# An antibody Fv against lumazine synthase

The binder covers a surface of 6,7-dimethyl-8-ribityllumazine synthase made of short helical stretches and neighbouring loops, with hydrophobic, polar and charged side chains. All structures and changes in binding here come from computation, not experiment.

Target: MRFAIVRSRFNAPITQALLDGARRGFADAKIESDLVDDYEVPGAFELPVAALWLAQTKKYNAIVCLGCVVRGQTPHFEYVAREAARGIADVALRTGTPVMFGVLTTDTLEQAQARADAAGASASSHAEAQTRSNKGYEAAQSAVDMALLRRKFDI

Starting Fv: VH: QVQLVQSGAEVVKPGASVKVSCKASGYTFTSDFIHWVRQAPGQGLEWIGSIIPYWNYKNYAQKFQGRATLTVDTSISTAYMELSRLRSDDTAVYYCTRLKWSEQYVLDVWGKGTTVTVSS VL: DIVMTQTPLSLSVTPGQPASISCKSSQSLFHFYGPDQLSWYLQKPGQSPQSLIYKVSNRFSGVPDRFSGSGSGTDFTLKISRVEAEDVGVYYCGQVDETTLTFGSGTKVEIK

Here is the predicted structure of the unmutated complex.
Amino acid sequence: MRFAIVRSRFNAPITQALLDGARRGFADAKIESDLVDDYEVPGAFELPVAALWLAQTKKYNAIVCLGCVVRGQTPHFEYVAREAARGIADVALRTGTPVMFGVLTTDTLEQAQARADAAGASASSHAEAQTRSNKGYEAAQSAVDMALLRRKFDI
Amino acid sequence: QVQLVQSGAEVVKPGASVKVSCKASGYTFTSDFIHWVRQAPGQGLEWIGSIIPYWNYKNYAQKFQGRATLTVDTSISTAYMELSRLRSDDTAVYYCTRLKWSEQYVLDVWGKGTTVTVSS
Amino acid sequence: DIVMTQTPLSLSVTPGQPASISCKSSQSLFHFYGPDQLSWYLQKPGQSPQSLIYKVSNRFSGVPDRFSGSGSGTDFTLKISRVEAEDVGVYYCGQVDETTLTFGSGTKVEIK
Repeated sequence: MRFAIVRSRFNAPITQALLDGARRGFADAKIESDLVDDYEVPGAFELPVAALWLAQTKKYNAIVCLGCVVRGQTPHFEYVAREAARGIADVALRTGTPVMFGVLTTDTLEQAQARADAAGASASSHAEAQTRSNKGYEAAQSAVDMALLRRKFDI
Repeated sequence: QVQLVQSGAEVVKPGASVKVSCKASGYTFTSDFIHWVRQAPGQGLEWIGSIIPYWNYKNYAQKFQGRATLTVDTSISTAYMELSRLRSDDTAVYYCTRLKWSEQYVLDVWGKGTTVTVSS
Repeated sequence: DIVMTQTPLSLSVTPGQPASISCKSSQSLFHFYGPDQLSWYLQKPGQSPQSLIYKVSNRFSGVPDRFSGSGSGTDFTLKISRVEAEDVGVYYCGQVDETTLTFGSGTKVEIK
């Protein structure tokens, strides 16, 4: 099975942590690293169109979109958050390719840090498994689950 | 009060390396960027790179890629800049400075600078 | 990489008179996802740089209101409405984004 990750550039320290988490999530699901392709867009508003392009290639069993939008960083927060969520869902429905929503939309950077926890990107220790989350890790595991589910329908 | 305290002046030979330290106090060291900037004698400000300790996220100016190494030791709230394969034109005052990530995109606290002299 | 070009390189001003410094970037600094990223710094003789203006036009805490910033796109200006003796030094514009930082070449301001 082959997967794509589309990562927004804006808030790069956080979105890099989400990417690292997603790569760990695919590795823990036994997906070889060369079967996961990475792509970059300027921000979360561009995630839907990039996901659409990737789905249209028919190369990918699922797509993971990663981004971070924090209230107060831009007057466009409401637009970006809403259009990222709606657009990603719409791409999945229109193309039949699973597209995972790994986009943080938070009121503060601290909240985004908690959901992109660098220590929590690894599930290899008991403490990390108990207390931390990485939305990129979760999205990658969900991408594998959705790809396997779709395969059951032979479509 | 936020402070960045830098290590003392260094005199080094061409081809060697130098490691400058920057000890932070008065804020949460891990949550903001530390930028490194140098100023050659009589010259302007030149960016070297940045690091944010919590994420261990680093960026380097293209000119310094492969020569500069930014690291942190969070147990002592200290950032380090190492510059290798030194030349005479690396003689400069090296500053560390903080960028608050959340809402100000400005370097608001500066170290006093560390003079590095590259001399045979 | 973004190049920041400042003019003039040097400026002699009679006390109480206005001064204006131009900063031009090689590409637009407009950023849809974040704040506009043009800042101004002052380095007084023998000191570390200090912040004056962030996000094009916002004065940093403690900066007198005789300092003002303006501009958009590629063209930015720092104005000092009435230059005082304490304003001497080298002024730098800087572009900051979440990953990179670029400075202009500097403008030395002196009192005649």

Numbering is sequential along each chain. Binder residues are marked heavy-chain or light-chain, and unmarked residues belong to the target. Each variant is made from the running best, initially the starting Fv, and compared with it.

## Variant 1

Problem: Is heavy-chain W55L+W101Y predicted to be a neutral change for binding?

Solution: Yes, roughly, so the running best stands. In CDR-H2, leucine keeps tryptophan's contacts with P13, I14 and Q113 but loses A17 and A116. In CDR-H3, tyrosine still rests against P13, I14 and L109 and adds a hydrogen bond to N11. The backbone of heavy-chain S31 also bonds to Q113. Gains and losses may cancel.

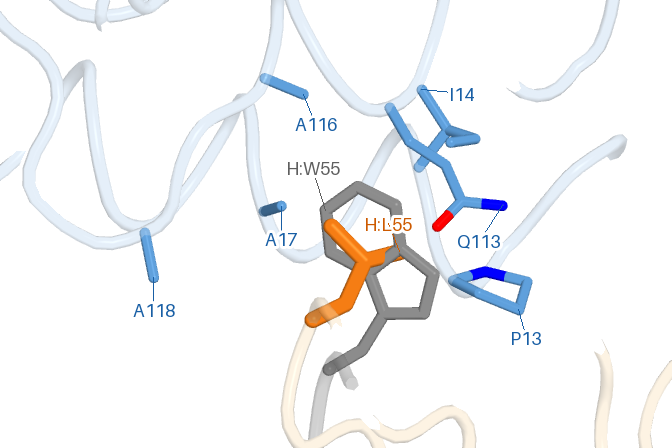
Heavy-chain W55L near P13, I14, A17, Q113 and A116, with the old side chain gray, the new one orange and target residues blue. Here and below, any dashes link polar atoms that lie close in one sampled model; the text follows the consensus of the predictions, so the two can differ.

## Variant 2

Problem: True or false: heavy-chain I52F weakens predicted binding.

Solution: True, and it is dropped. Isoleucine at this CDR-H2 position lies against P13, whereas phenylalanine loses that contact and only grazes Q113. The rigid ring seems unable to settle in these surroundings.

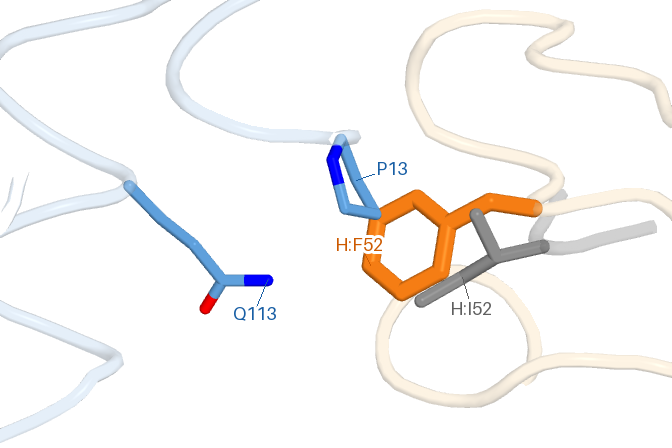
Heavy-chain I52F beside P13 and Q113.

## Variant 3

Problem: Briefly, how does light-chain P35I+E98K change predicted binding?

Solution: It erodes binding severely, and the pair is discarded. No reliable bound arrangement emerges. Light-chain E98, in CDR-L3, originally touches F10 and N11 and hydrogen-bonds to the backbone of N11 and A12. Lysine reverses the charge and cannot accept such bonds. Light-chain P35 only brushes Q73 but may shape CDR-L1, so either substitution could be responsible.

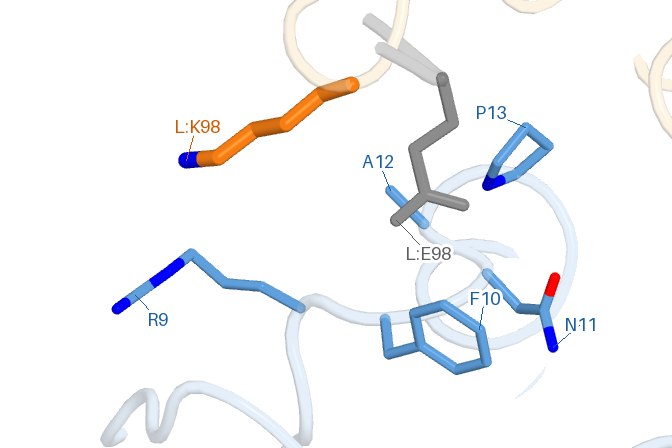
Light-chain E98K near R9, F10, N11, A12 and P13.

## Variant 4

Problem: Is predicted binding preserved, improved or reduced following heavy-chain Y54R+W101Y?

Solution: Improved, and this becomes the running best. Heavy-chain Y54, in CDR-H2, merely skims the target, while the long, positive arginine hydrogen-bonds to Q113 and forms a salt bridge with D117. Heavy-chain Y101 again bonds to N11. Nearby, heavy-chain W55 gains hydrogen bonds to D117 and the A116 backbone, though heavy-chain I52 leaves P13. The new polar links plausibly help, but neither substitution is tested alone.

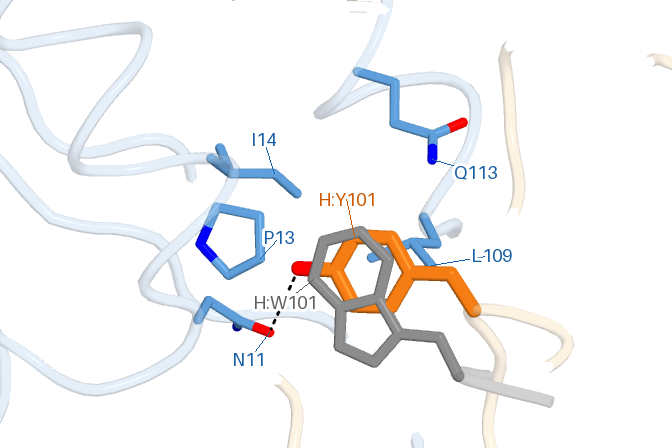
Heavy-chain W101Y among N11, P13, I14, L109 and Q113.

## Variant 5

Problem: Could you say whether light-chain G34R is expected to bind more tightly or more loosely than the running best?

Solution: Neither; it binds about as well in the model and is not kept. This CDR-L1 glycine lies at the fringe of F10, Q73 and T74. Arginine reaches F10, but light-chain H31 loses F10 and light-chain F32 loses its backbone hydrogen bond to T74. This looks like an even trade.

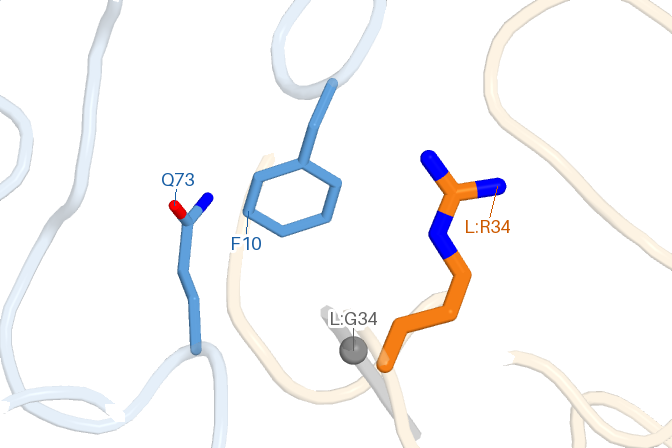
Light-chain G34R near F10 and Q73.

## Variant 6

Problem: Is light-chain G34N neutral as far as predicted binding goes?

Solution: Yes, and the running best is unchanged. Asparagine, like arginine, makes firmer contact with F10 than glycine does, while light-chain H31 gives its contact up. Both side chains apparently replace an interaction instead of adding one.

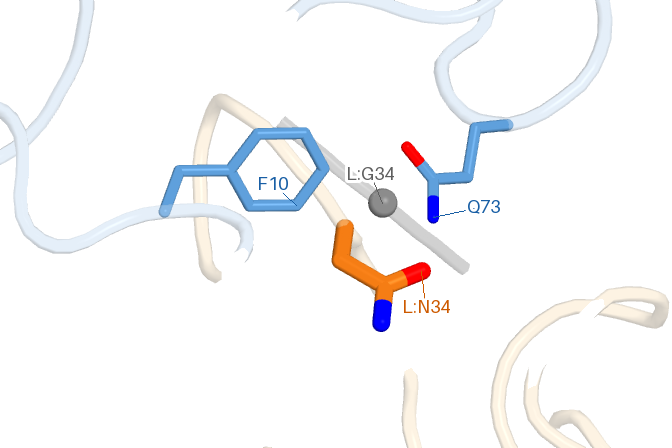
Light-chain G34N beside F10 and Q73.

## Variant 7

Problem: True or false: heavy-chain S31N makes the Fv a weaker binder in the model.

Solution: False; predicted binding barely shifts, and serine stays. The backbone hydrogen bond from this CDR-H1 position to Q113 fades to a glancing touch, and light-chain Y33 loses some contact with F45. Neither loss appears to matter much.

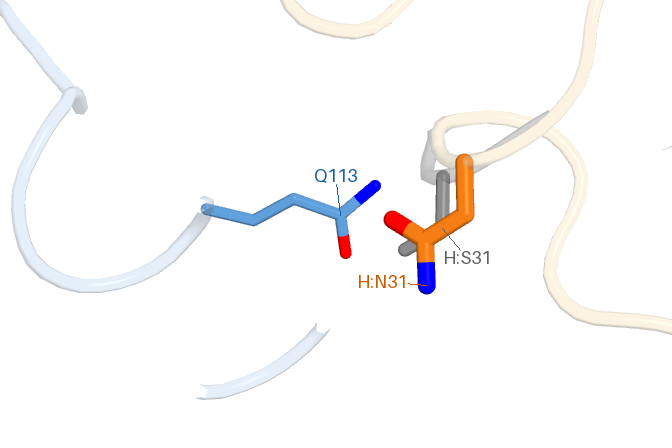
Heavy-chain S31N next to Q113.

## Variant 8

Problem: What does heavy-chain F33R plus light-chain Y33D do to predicted binding?

Solution: It erodes it drastically, and both are dropped. The complex can no longer be modelled with confidence. Heavy-chain F33, in CDR-H1, normally covers P13. Light-chain Y33, in CDR-L1, nestles among F10, G43, F45 and V80, hydrogen-bonding to E46 and the F45 backbone. Charges probably suit these largely nonpolar spots poorly, and aspartate may repel E46, but the two effects cannot be separated.

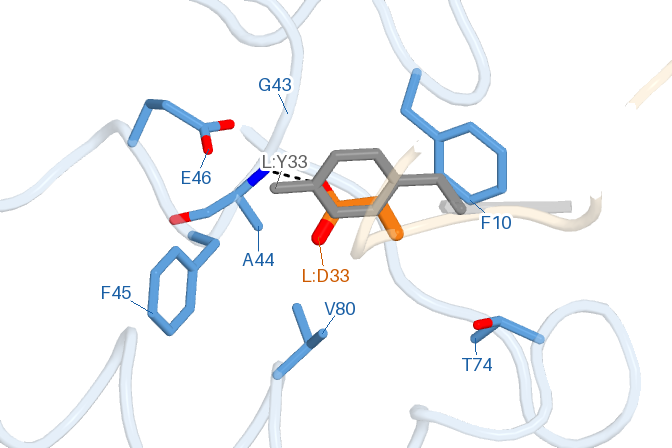
Light-chain Y33D among F10, G43, F45, E46 and V80.

## Variant 9

Problem: Does heavy-chain W55F preserve, improve or reduce predicted binding?

Solution: It improves it and is carried forward. Phenylalanine gives up tryptophan's hydrogen bonds to D117 and the A116 backbone, yet contacts P13, I14, A17, Q113 and A116. Heavy-chain I52 also returns to P13. The fit of a compact ring on this mostly nonpolar patch seems to count for more than those bonds.

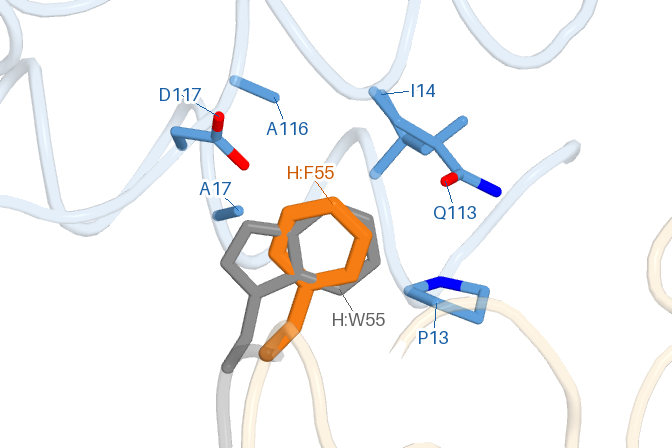
Heavy-chain W55F among P13, I14, A17, Q113, A116 and D117.

## Variant 10

Problem: Would you expect heavy-chain I52F to bind more tightly or more loosely than the present running best?

Solution: More tightly, by prediction, so it becomes the running best. Where isoleucine touches only P13, phenylalanine now spans P13 and Q113. The same substitution fares worse in variant 2, before the changes at heavy-chain 54, 55 and 101. Perhaps the smaller ring at heavy-chain 55 makes room, though any of these changes could contribute.

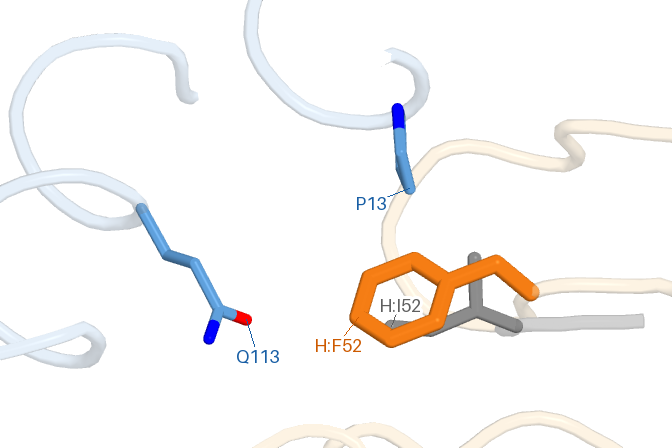
Heavy-chain I52F with P13 and Q113.

## Variant 11

Problem: Is heavy-chain F55W+Y105I a neutral change for predicted binding?

Solution: No, it is detrimental and is set aside. Tryptophan covers the same residues as phenylalanine and hydrogen-bonds to D117, but heavy-chain F52 loses Q113, which suggests crowding. In CDR-H3, heavy-chain Y105 only brushes N11, and isoleucine makes no lasting contact. The result agrees with variant 9, although heavy-chain Y105I may share the blame.

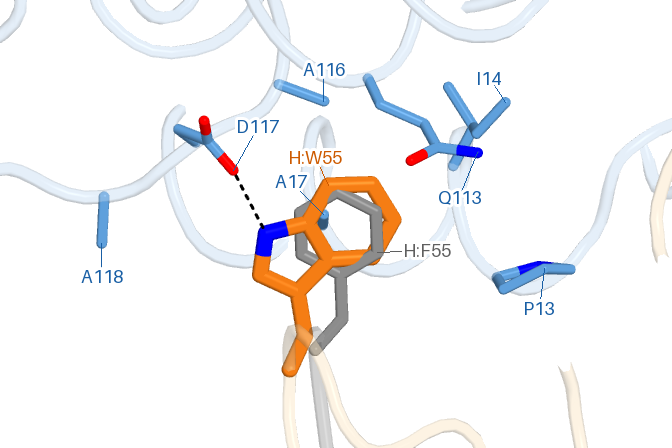
Heavy-chain F55W near P13, I14, A17, Q113, A116 and D117.

## Variant 12

Problem: True or false: heavy-chain F55Y+Y101E is predicted to weaken binding.

Solution: True, by a wide margin, so the running best stands. Heavy-chain Y55 keeps most of phenylalanine's contacts and bonds to the Q113 backbone, but loses D117, while heavy-chain F52 loses Q113. Heavy-chain E101 retains only L109, abandoning P13, I14 and the hydrogen bond to N11. A carboxylate on that hydrophobic surface is the likelier cause, though it is not tested alone.

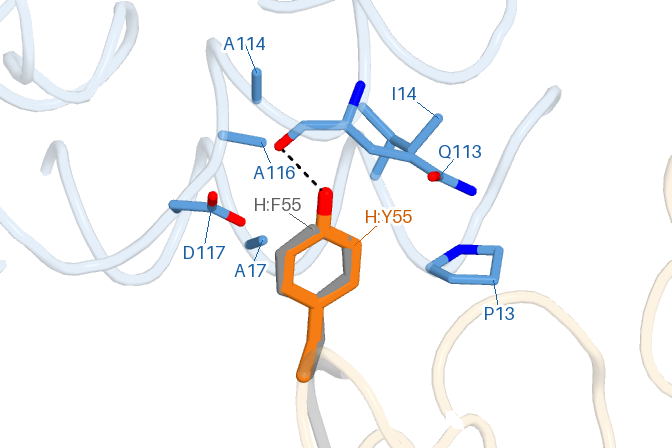
Heavy-chain F55Y among P13, I14, A17, Q113, A116 and D117.

## Variant 13

Problem: Briefly, how does heavy-chain F55I alter predicted binding?

Solution: It erodes it sharply, and phenylalanine stays. Isoleucine holds P13 and A17 but loses I14, Q113, A116 and D117, and light-chain Y33 loses some contact with E46. The short, β-branched side chain apparently cannot bridge the two helical stretches. Leucine, tolerated in variant 1 in a different background, still reaches I14 and Q113.

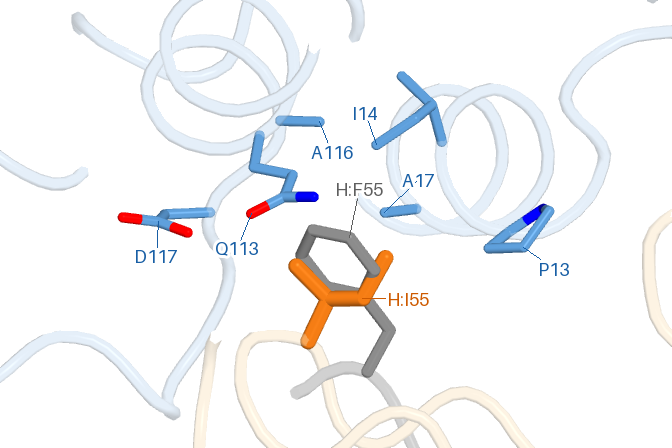
Heavy-chain F55I near P13, I14, A17, Q113, A116 and D117.

## Variant 14

Problem: Is predicted binding preserved, improved or reduced after light-chain Y33W+E98M?

Solution: Reduced, and the pair is not kept. Tryptophan retains F10, G43 and V80 and gains A44 and a backbone hydrogen bond to T74, but loses F45 and E46, including tyrosine's hydrogen bonds to them. Methionine touches just F10, as light-chain E98 does by this stage. The missing tyrosine hydroxyl is a plausible cause, though methionine may contribute.

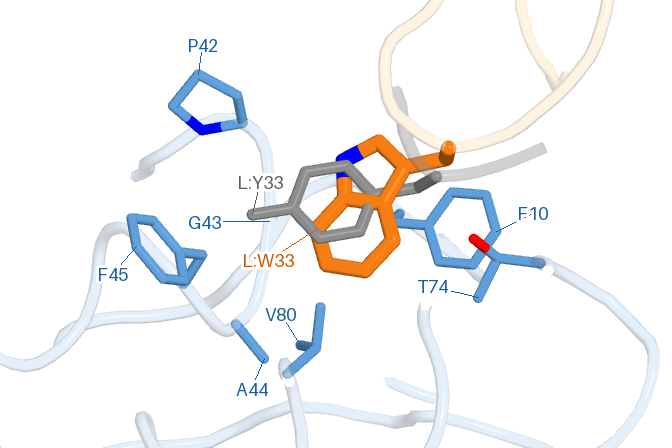
Light-chain Y33W among F10, G43, A44, F45, T74 and V80.

## What this target wants

The best design overall is variant 10, carrying heavy-chain I52F+Y54R+W55F+W101Y. Its modelled interface is confident, and it is predicted to bind far better than the starting Fv.

Final Fv: VH: QVQLVQSGAEVVKPGASVKVSCKASGYTFTSDFIHWVRQAPGQGLEWIGSIFPRFNYKNYAQKFQGRATLTVDTSISTAYMELSRLRSDDTAVYYCTRLKYSEQYVLDVWGKGTTVTVSS VL: DIVMTQTPLSLSVTPGQPASISCKSSQSLFHFYGPDQLSWYLQKPGQSPQSLIYKVSNRFSGVPDRFSGSGSGTDFTLKISRVEAEDVGVYYCGQVDETTLTFGSGTKVEIK

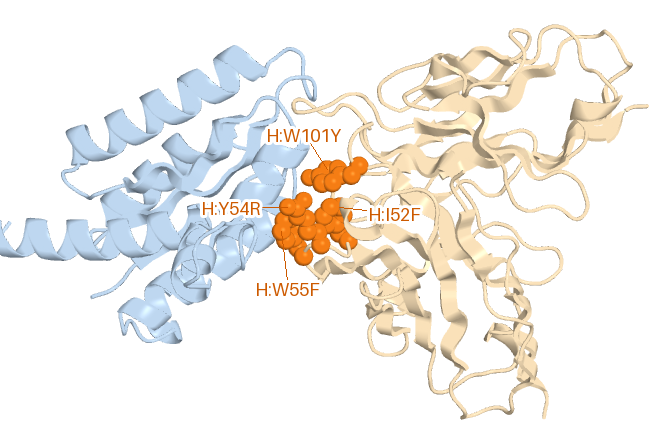
The whole final complex, with the target pale blue, the binder pale orange and side chains that differ from the start as orange spheres.

The predictions favor aromatic rings gathered around P13. Heavy-chain 55 does best as phenylalanine, bridging P13, I14 and A17 to Q113 and A116. In that setting, phenylalanine also suits heavy-chain 52, with heavy-chain F33 and Y57 completing the cluster. Arginine at heavy-chain 54, paired with D117, and tyrosine at heavy-chain 101, bonded to N11, are favored as a pair.

Around F10, the predictions favor keeping light-chain Y33, with its hydrogen bonds to F45 and E46, along with light-chain E98, although both are only changed in pairs. The substitutions tried at light-chain 34 and heavy-chain 31 offer no gain.

The results argue against isoleucine or a return to tryptophan at heavy-chain 55 and, less directly, against charges in place of the rings at heavy-chain 33, heavy-chain 101 and light-chain 33. Here an extra hydrogen bond does not guarantee better predicted binding, and a side chain's value can depend on the rest of the design.